The target is a DUF5659 domain-containing protein from an Ignavibacteriota bacterium, possibly a single domain of it.

Target sequence: MIQQKQFYENKDFYLSAFLMASGLDLVEHRRQGPISVFRFIKNNELINLVDQYYTDSGWVKPMRYSTYIRTLKSILHNALSESKSENYYVKQNQKGNLSRG

The binder is a nanobody, numbered sequentially along its chain.

Starting sequence: DVQLQASGGGSVQAGGSLRLSCVASQNISSFSLVGWYRQVPGSQRERVALIIGGIIDYAGSVEGRFTISRDNAKNSIYLQMNNLKPEDSAVYYCRAGRRSVYWGQGTQVTVSS

The predicted pose of the binder on its target:
Amino acid sequence: MIQQKQFYENKDFYLSAFLMASGLDLVEHRRQGPISVFRFIKNNELINLVDQYYTDSGWVKPMRYSTYIRTLKSILHNALSESKSENYYVKQNQKGNLSRG
Amino acid sequence: DVQLQASGGGSVQAGGSLRLSCVASQNISSFSLVGWYRQVPGSQRERVALIIGGIIDYAGSVEGRFTISRDNAKNSIYLQMNNLKPEDSAVYYCRAGRRSVYWGQGTQVTVSS
Repeated sequence: MIQQKQFYENKDFYLSAFLMASGLDLVEHRRQGPISVFRFIKNNELINLVDQYYTDSGWVKPMRYSTYIRTLKSILHNALSESKSENYYVKQNQKGNLSRG
Repeated sequence: DVQLQASGGGSVQAGGSLRLSCVASQNISSFSLVGWYRQVPGSQRERVALIIGGIIDYAGSVEGRFTISRDNAKNSIYLQMNNLKPEDSAVYYCRAGRRSVYWGQGTQVTVSS
């Protein structure tokens, strides 16, 4: 059976930081003119987290949220310096292996 | 506070169709969430269909058969249910809101073989 992989795309920077801080992988970031689009795998876990975010019932550790906000800012800055429509893949360090002090 | 009034339930033979309606007591254009849930006695309420944050999501058991929609001008959300099966029998609840989230009273759907 061919399984369809479904994606969730959004333009909400702080939602995307919350999703990453909650353990989801950013599959792709691209520019659509002046607007950033963030892609995640769409599954039940994502739907539940998006529900929690927009109903103000989500929980995330403060340092994790801050870390992923900074990560996303770095991704956006790199995309601006390239000035092209590109697919970006999240580095392994967003799973905690490379950034430990 | 927002009140949600669900209607359109009833009895139908397997393979039939029903359309559920949920009317809000105030404007819903700012709502980030509209959805339908269902519950059979003794079970937890389960998500059937949801529109949230630009996503439309369906439970796997209803995908391709049910369609959620919203009409902001009429302050209404809908669930079109086609090719109904006996396992779709439940009380259906609408849920909607932004930061505060509200539930409807429910409408019974009964599908007979």

The site centers on a helical stretch of the target from N44 to T55, with Y8 and K42 alongside. All structures and binding changes here are computed, and none has been checked by experiment.

## Position 98

What happens with R98F, where the binder's CDR3 arginine only grazes target Y54 and T55? The replacement is predicted to be severely damaging, and no reliable binding pose emerges. The arginine's faint contacts do not explain this. The starting design remains the running best.

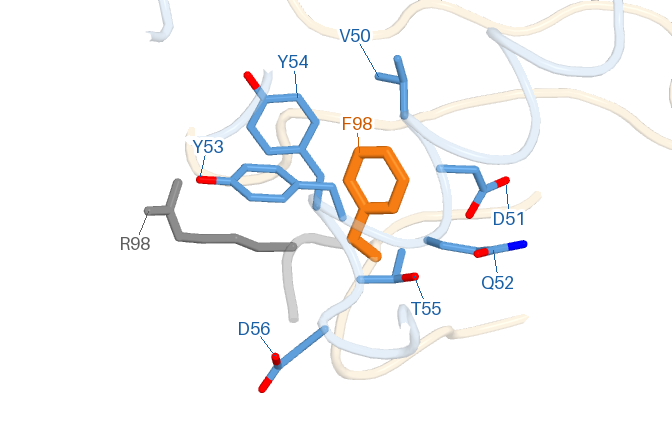
R98F is overlaid on the earlier pose near target Y54 and T55, with the old side chain gray, the new one orange and the target blue. Throughout, dashed lines are the polar contacts of just the one model drawn; the text counts only contacts that most of the models share.

## Positions 32 and 98

What if R98F comes with S32K, replacing a CDR1 serine that rests on target Y54? Predicted affinity rises, and the pair becomes the running best. Both new side chains lie against Y54. Binder D57 gains a salt bridge to target K42, while binder R99 trades its salt bridge with target D56 for a backbone hydrogen bond to Y54. Since R98F alone fares badly, the lysine appears to make the difference, perhaps by helping enclose the tyrosine ring.

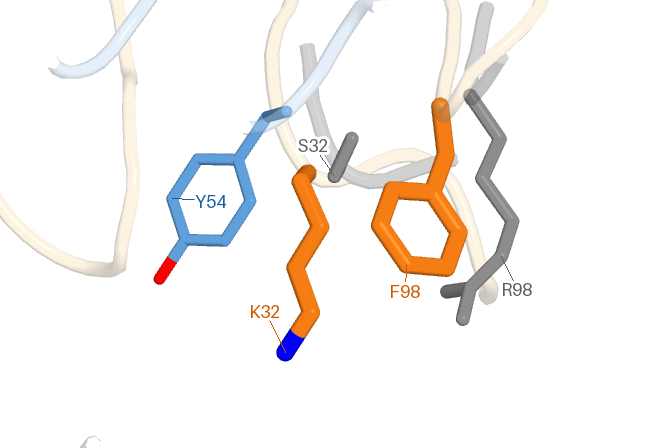
S32K and R98F are shown with target Y54.

## Positions 50 and 58

How do L50V and Y58W fare in CDR2, where the leucine brushes target I47 and D51 and the tyrosine has no lasting contact? The design ranks far lower, with no dependable pose. Either replacement might disturb the loop's support.

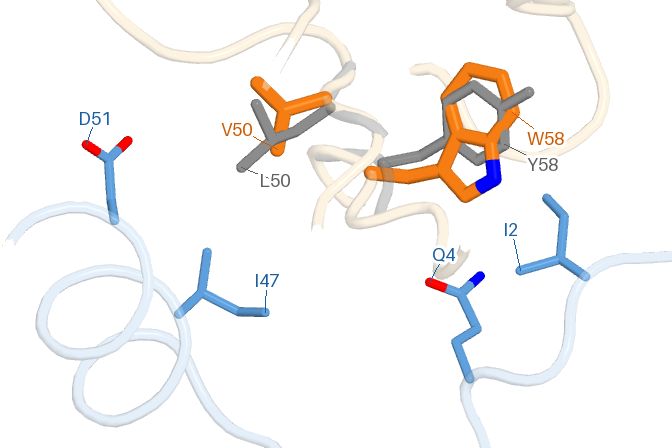
L50V and Y58W are overlaid on the earlier pose near target I47 and D51.

## Positions 52 and 98

What follows from I52L and F98L, when the binder's isoleucine lies against target V50, D51 and Y54, and its phenylalanine against Y54? Predicted affinity falls sharply, and the complex cannot be modelled with confidence. Both positions stay hydrophobic, suggesting that shape matters at one or both.

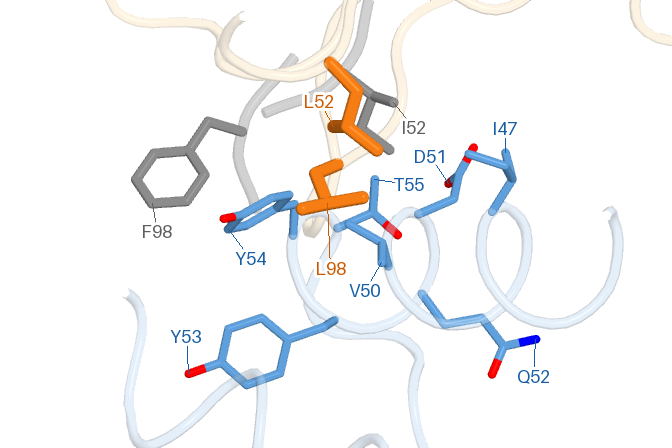
I52L and F98L are overlaid on the earlier pose near target V50, D51 and Y54.

## Positions 56 and 100

What about I56T and S100D, where binder I56 hydrogen-bonds to target K42 through its backbone and S100 makes no steady contact? The pair is predicted to be neutral and is not kept. Threonine preserves the bond, which needs no particular side chain. The aspartate stays clear of the target, and binder R99 now touches target D56.

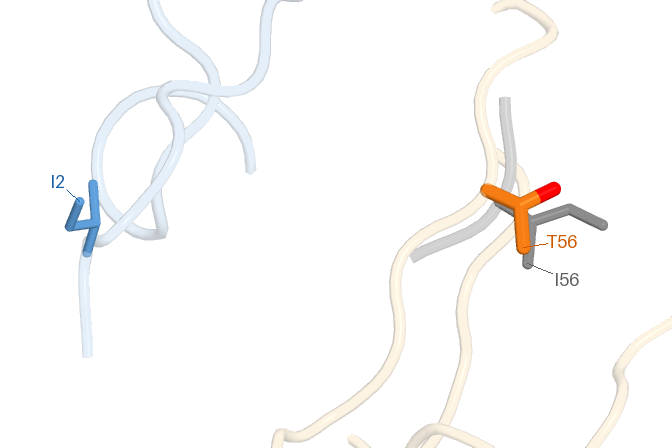
I56T is shown near target I2.

## Positions 50 and 99

How does the binder respond to L50F and R99K, with L50 skimming target I47 and D51, and R99 bonded backbone to backbone with target Y54? This is predicted to be strongly deleterious, and no credible pose is found. Lysine retains the charge and backbone, so suspicion falls on position 50, though neither replacement is isolated.

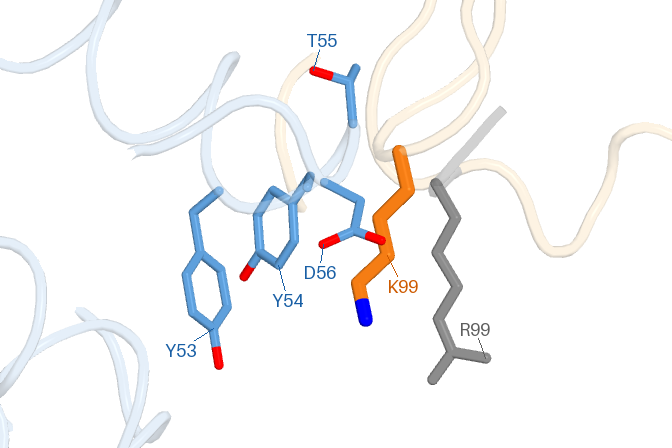
R99K is overlaid on the earlier pose near target Y54 and D56.

## Positions 53 and 98

What do G53V and F98V do, given that the CDR2 glycine lightly meets target Y8 and Y54, and F98 rests on Y54? The design ranks lower. Binder V53 contacts Y54 and makes a backbone hydrogen bond to Y8, but V98 hardly reaches Y54, and binder D57 loses its packing against target K42. The new contacts may not repay the missing ring.

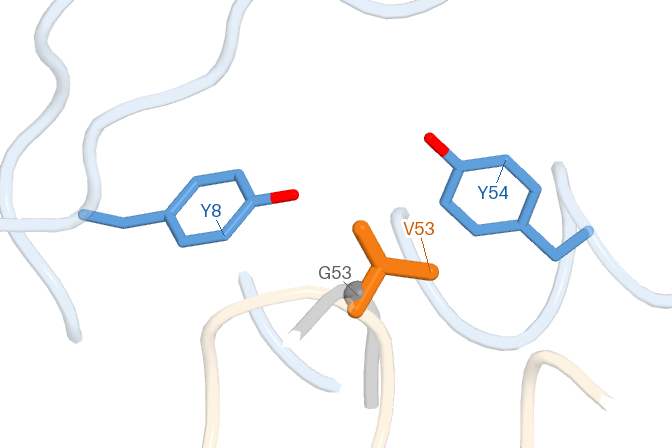
G53V is shown with target Y8 and Y54.

## Position 55

What is the effect of I55W, at a CDR2 isoleucine lying against target Y8 and K42? It is predicted to be tolerated, without gain, and is left behind. Tryptophan contacts target Y8 and E9 and hydrogen-bonds to the E9 backbone, but leaves K42, possibly an even trade.

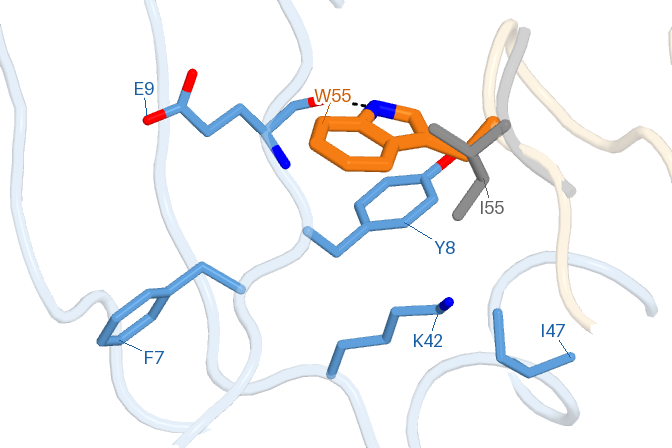
I55W is shown with target Y8, E9 and K42.

## Position 98

What does F98L do by itself to a binder whose phenylalanine sits on target Y54? It is predicted to impair binding greatly, leaving no trustworthy pose. Leucine probably cannot match a flat ring against the tyrosine. This replacement could alone account for the earlier result with I52L.

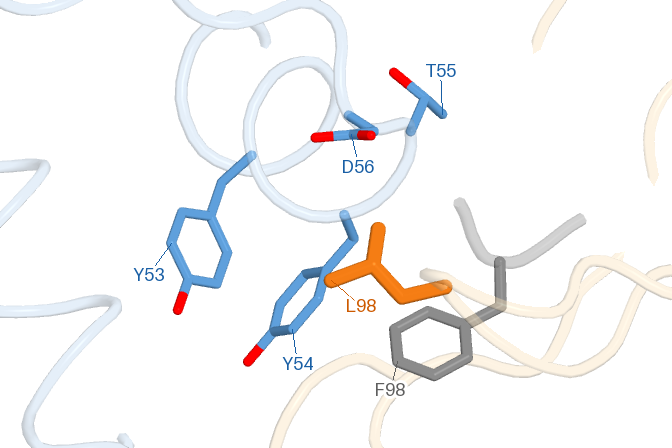
F98L is shown near target Y54 and T55.

## Position 97

What comes of G97A, at a CDR3 glycine with no steady target contact? The replacement is predicted to be beneficial and joins the running best. Alanine just reaches target T55, while binder I52 shifts from target D51 and Y54 toward Y8. With so little new contact, the gain may come from stiffening the loop beside F98.

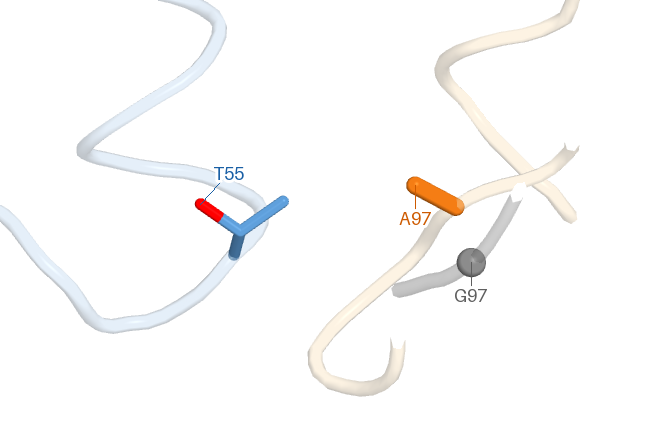
G97A is shown with target T55.

## Positions 52 and 57

What happens with I52L and D57A, when binder I52 contacts target Y8, I47 and V50, and binder D57 pairs with target K42 and touches I47? Predicted affinity falls. Leucine keeps I47 and gains a backbone hydrogen bond to Y8 but loses V50, while alanine only grazes I47. The missing salt bridge is a plausible cost, though the leucine may contribute.

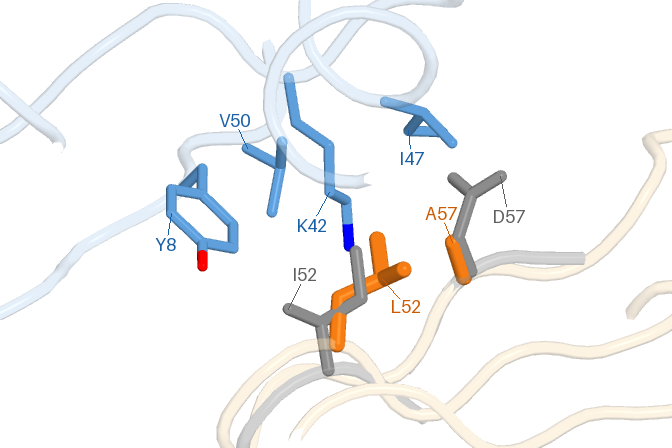
I52L and D57A are shown with target Y8, K42, I47 and V50.

## Positions 33 and 56

How do L33I and I56L fare, with CDR1's L33 against target D51 and Y54, and binder I56 bonded through its backbone to target K42? The pair is predicted to be advantageous and is carried into the running best. Both positions keep their contacts, and binder I52 moves from target Y8 back to D51. A subtly better fit is possible, but the contacts cannot assign credit.

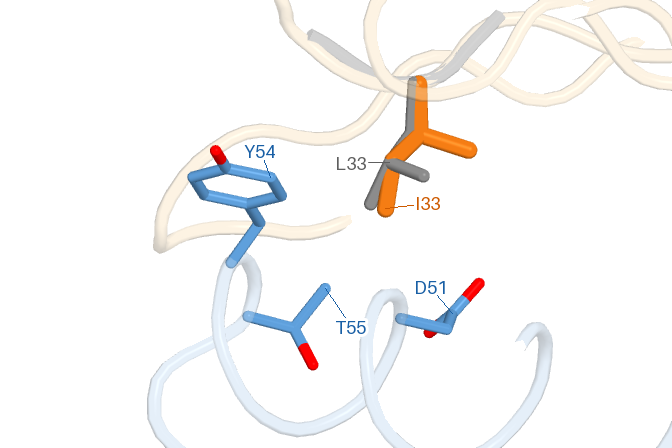
L33I is shown with target D51, Y54 and T55.

## Position 55

What does I55W do now that the binder's isoleucine touches only target Y8? In this setting it ranks lower. Tryptophan spreads over target F7, Y8 and E9, but binder I52 loses target D51. The bulky ring may draw CDR2 away from the helix.

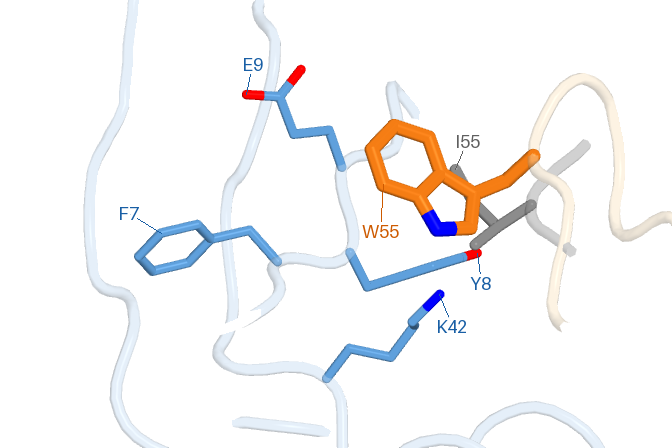
I55W is shown with target F7, Y8 and E9.

## Positions 30 and 55

What if I55W, replacing that same contact with target Y8, is joined by S30I at a CDR1 serine with no lasting contact? The combination is predicted to impair binding. Binder I30 stays off the target. Tryptophan covers target F7 through E9 and bonds to the E9 backbone, while binder I52 exchanges target D51 for Y8. The tryptophan seems sufficient to explain the decline.

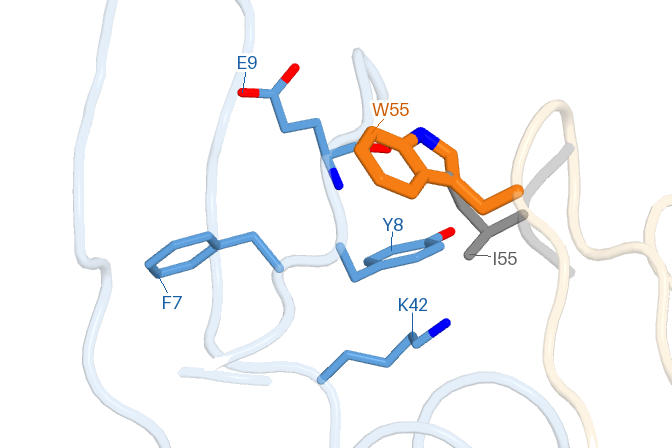
I55W is shown beside target F7, Y8, E9 and K42.

## Positions 98 and 99

What follows from F98Y and R99I, where binder F98 rests on target Y54 and R99 bonds to its backbone? Predicted affinity holds level, and the running best stands. Both contacts survive, suggesting that a tyrosine ring serves at 98 and that position 99 works mainly through its backbone.

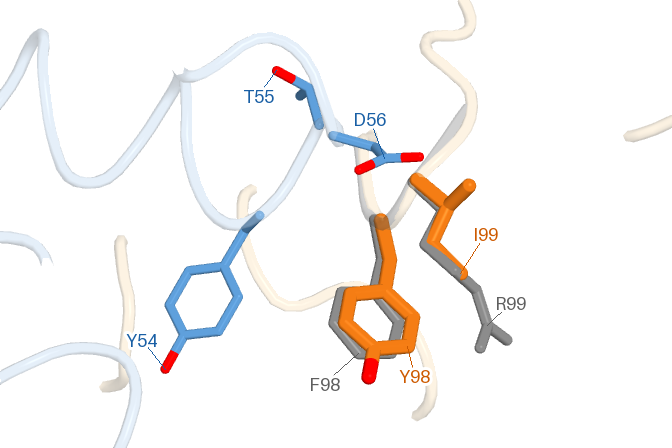
F98Y and R99I are shown with target Y54, T55 and D56.

## Positions 56 and 97

What about reverting with L56I and A97G, where the binder's leucine has a backbone bond to target K42 and its alanine brushes target T55? The reversal is predicted to be deleterious. The bond persists and binder D57 gains packing against K42, but glycine leaves T55 and binder I52 loses target I47. This fits the earlier benefit of alanine, although position 56 may share responsibility.

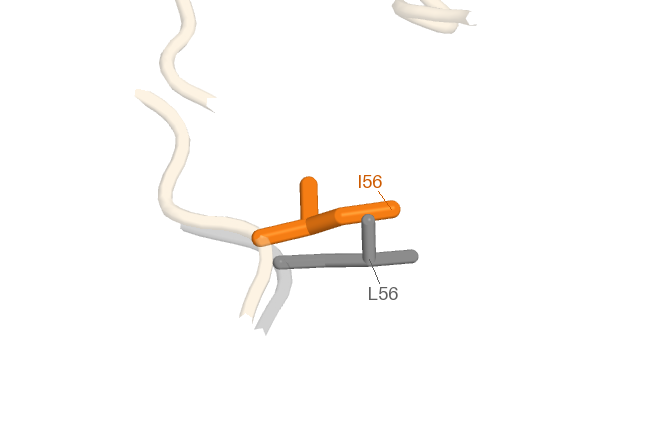
L56I is shown, with no target residue close enough to draw.

## Positions 55 and 100

How do I55W and S100R fare, with binder I55 against target Y8 and S100 making no regular contact? The design ranks far lower. Tryptophan meets target Y8 and E9, bonding to the E9 backbone, and binder I52 again loses target D51. The drop exceeds that of I55W alone, implicating the arginine, but it has no steady contact to show why.

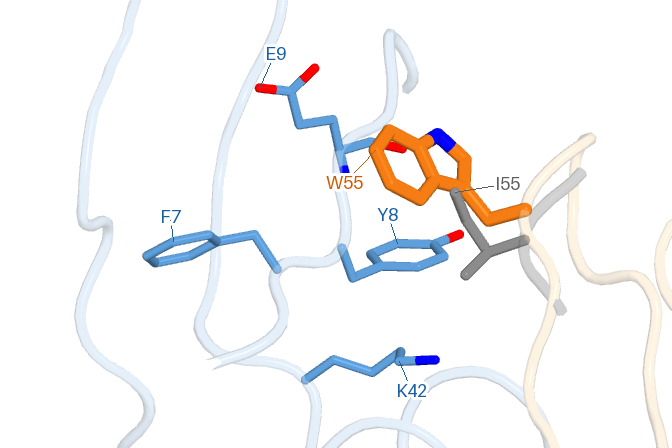
I55W is shown among target F7, Y8, E9 and K42.

## Positions 53 and 98

What results from G53N and F98R, where the binder's glycine skims target Y8 and its phenylalanine lies on target Y54? The pair is predicted to be damaging. Asparagine touches and hydrogen-bonds to Y54, but arginine only grazes Y54 and T55. Binder R99 swaps its Y54 backbone bond for a salt bridge to target D56, and binder I52 loses target I47. Removing the ring probably undoes the arrangement around Y54, though the asparagine may also matter.

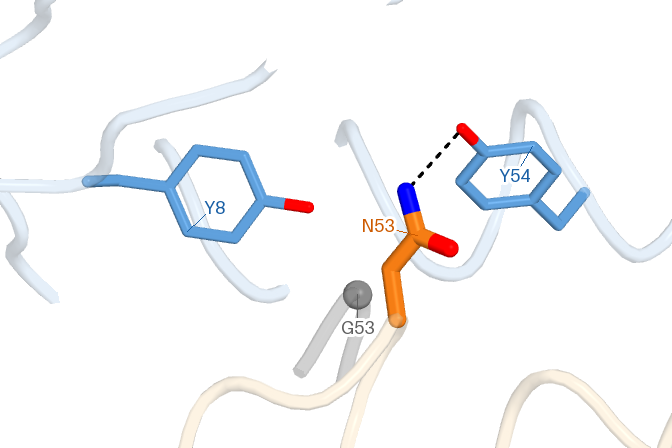
G53N is shown with target Y8 and Y54.

## Position 28

What does I28L do at a CDR1 position with no steady target contact? It is predicted to be neutral and is not adopted. Leucine also stays off the interface, which likely explains the indifference.

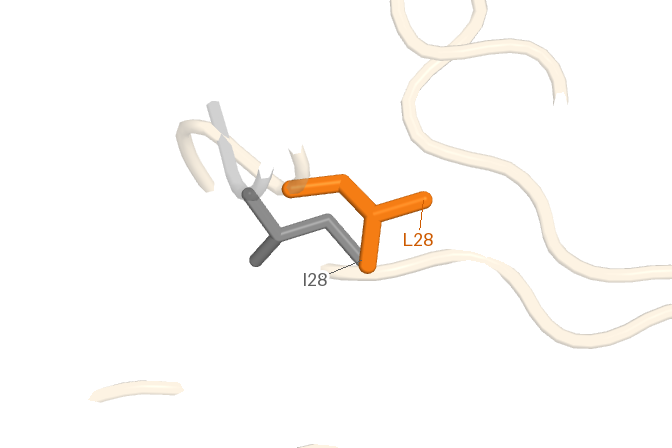
I28L is shown, with no target residue near enough to draw.

## What the predictions favor

The overall best design carries S32K, L33I, I56L, G97A and R98F. It ranks far higher than the start, and its interface is modelled with confidence.

Final sequence: DVQLQASGGGSVQAGGSLRLSCVASQNISSFKIVGWYRQVPGSQRERVALIIGGILDYAGSVEGRFTISRDNAKNSIYLQMNNLKPEDSAVYYCRAAFRSVYWGQGTQVTVSS

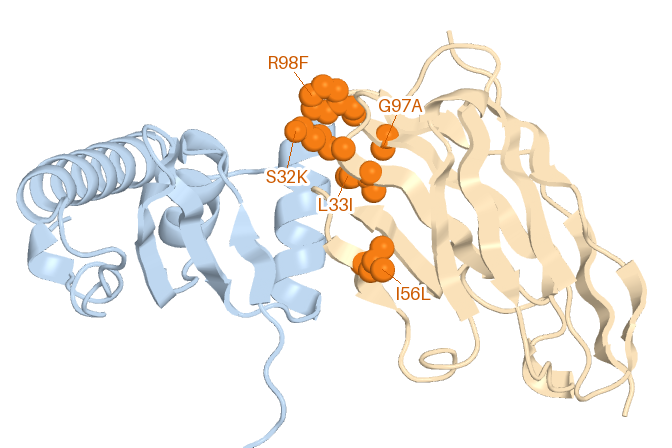
The final complex has the target pale blue, the binder pale orange and the changed side chains as orange spheres.

The predictions favor surrounding target Y54 with binder K32, I33 and an aromatic ring at 98, the ring being favored only in designs with K32. Position 99 adds a backbone hydrogen bond, and alanine is preferred to glycine at 97.

Along the target helix, the binder's hydrophobic I52 covers I47, V50 and D51, and its V101 meets T55. Polar partners complete the site: binder R95 with target D51, binder D57 with target K42, and binder R47 with target N44 and N48. The binder's position 56 holds K42 through its backbone, and its I55 rests on target Y8. R47, R95 and V101 are never varied, so their importance is inferred from contacts alone.

In the binder, the predictions argue against leucine at 98 and tryptophan at 55, despite the latter's extra contacts. They also discourage changing L50, G53 or D57, or placing arginine at 100, although that evidence comes only from paired replacements.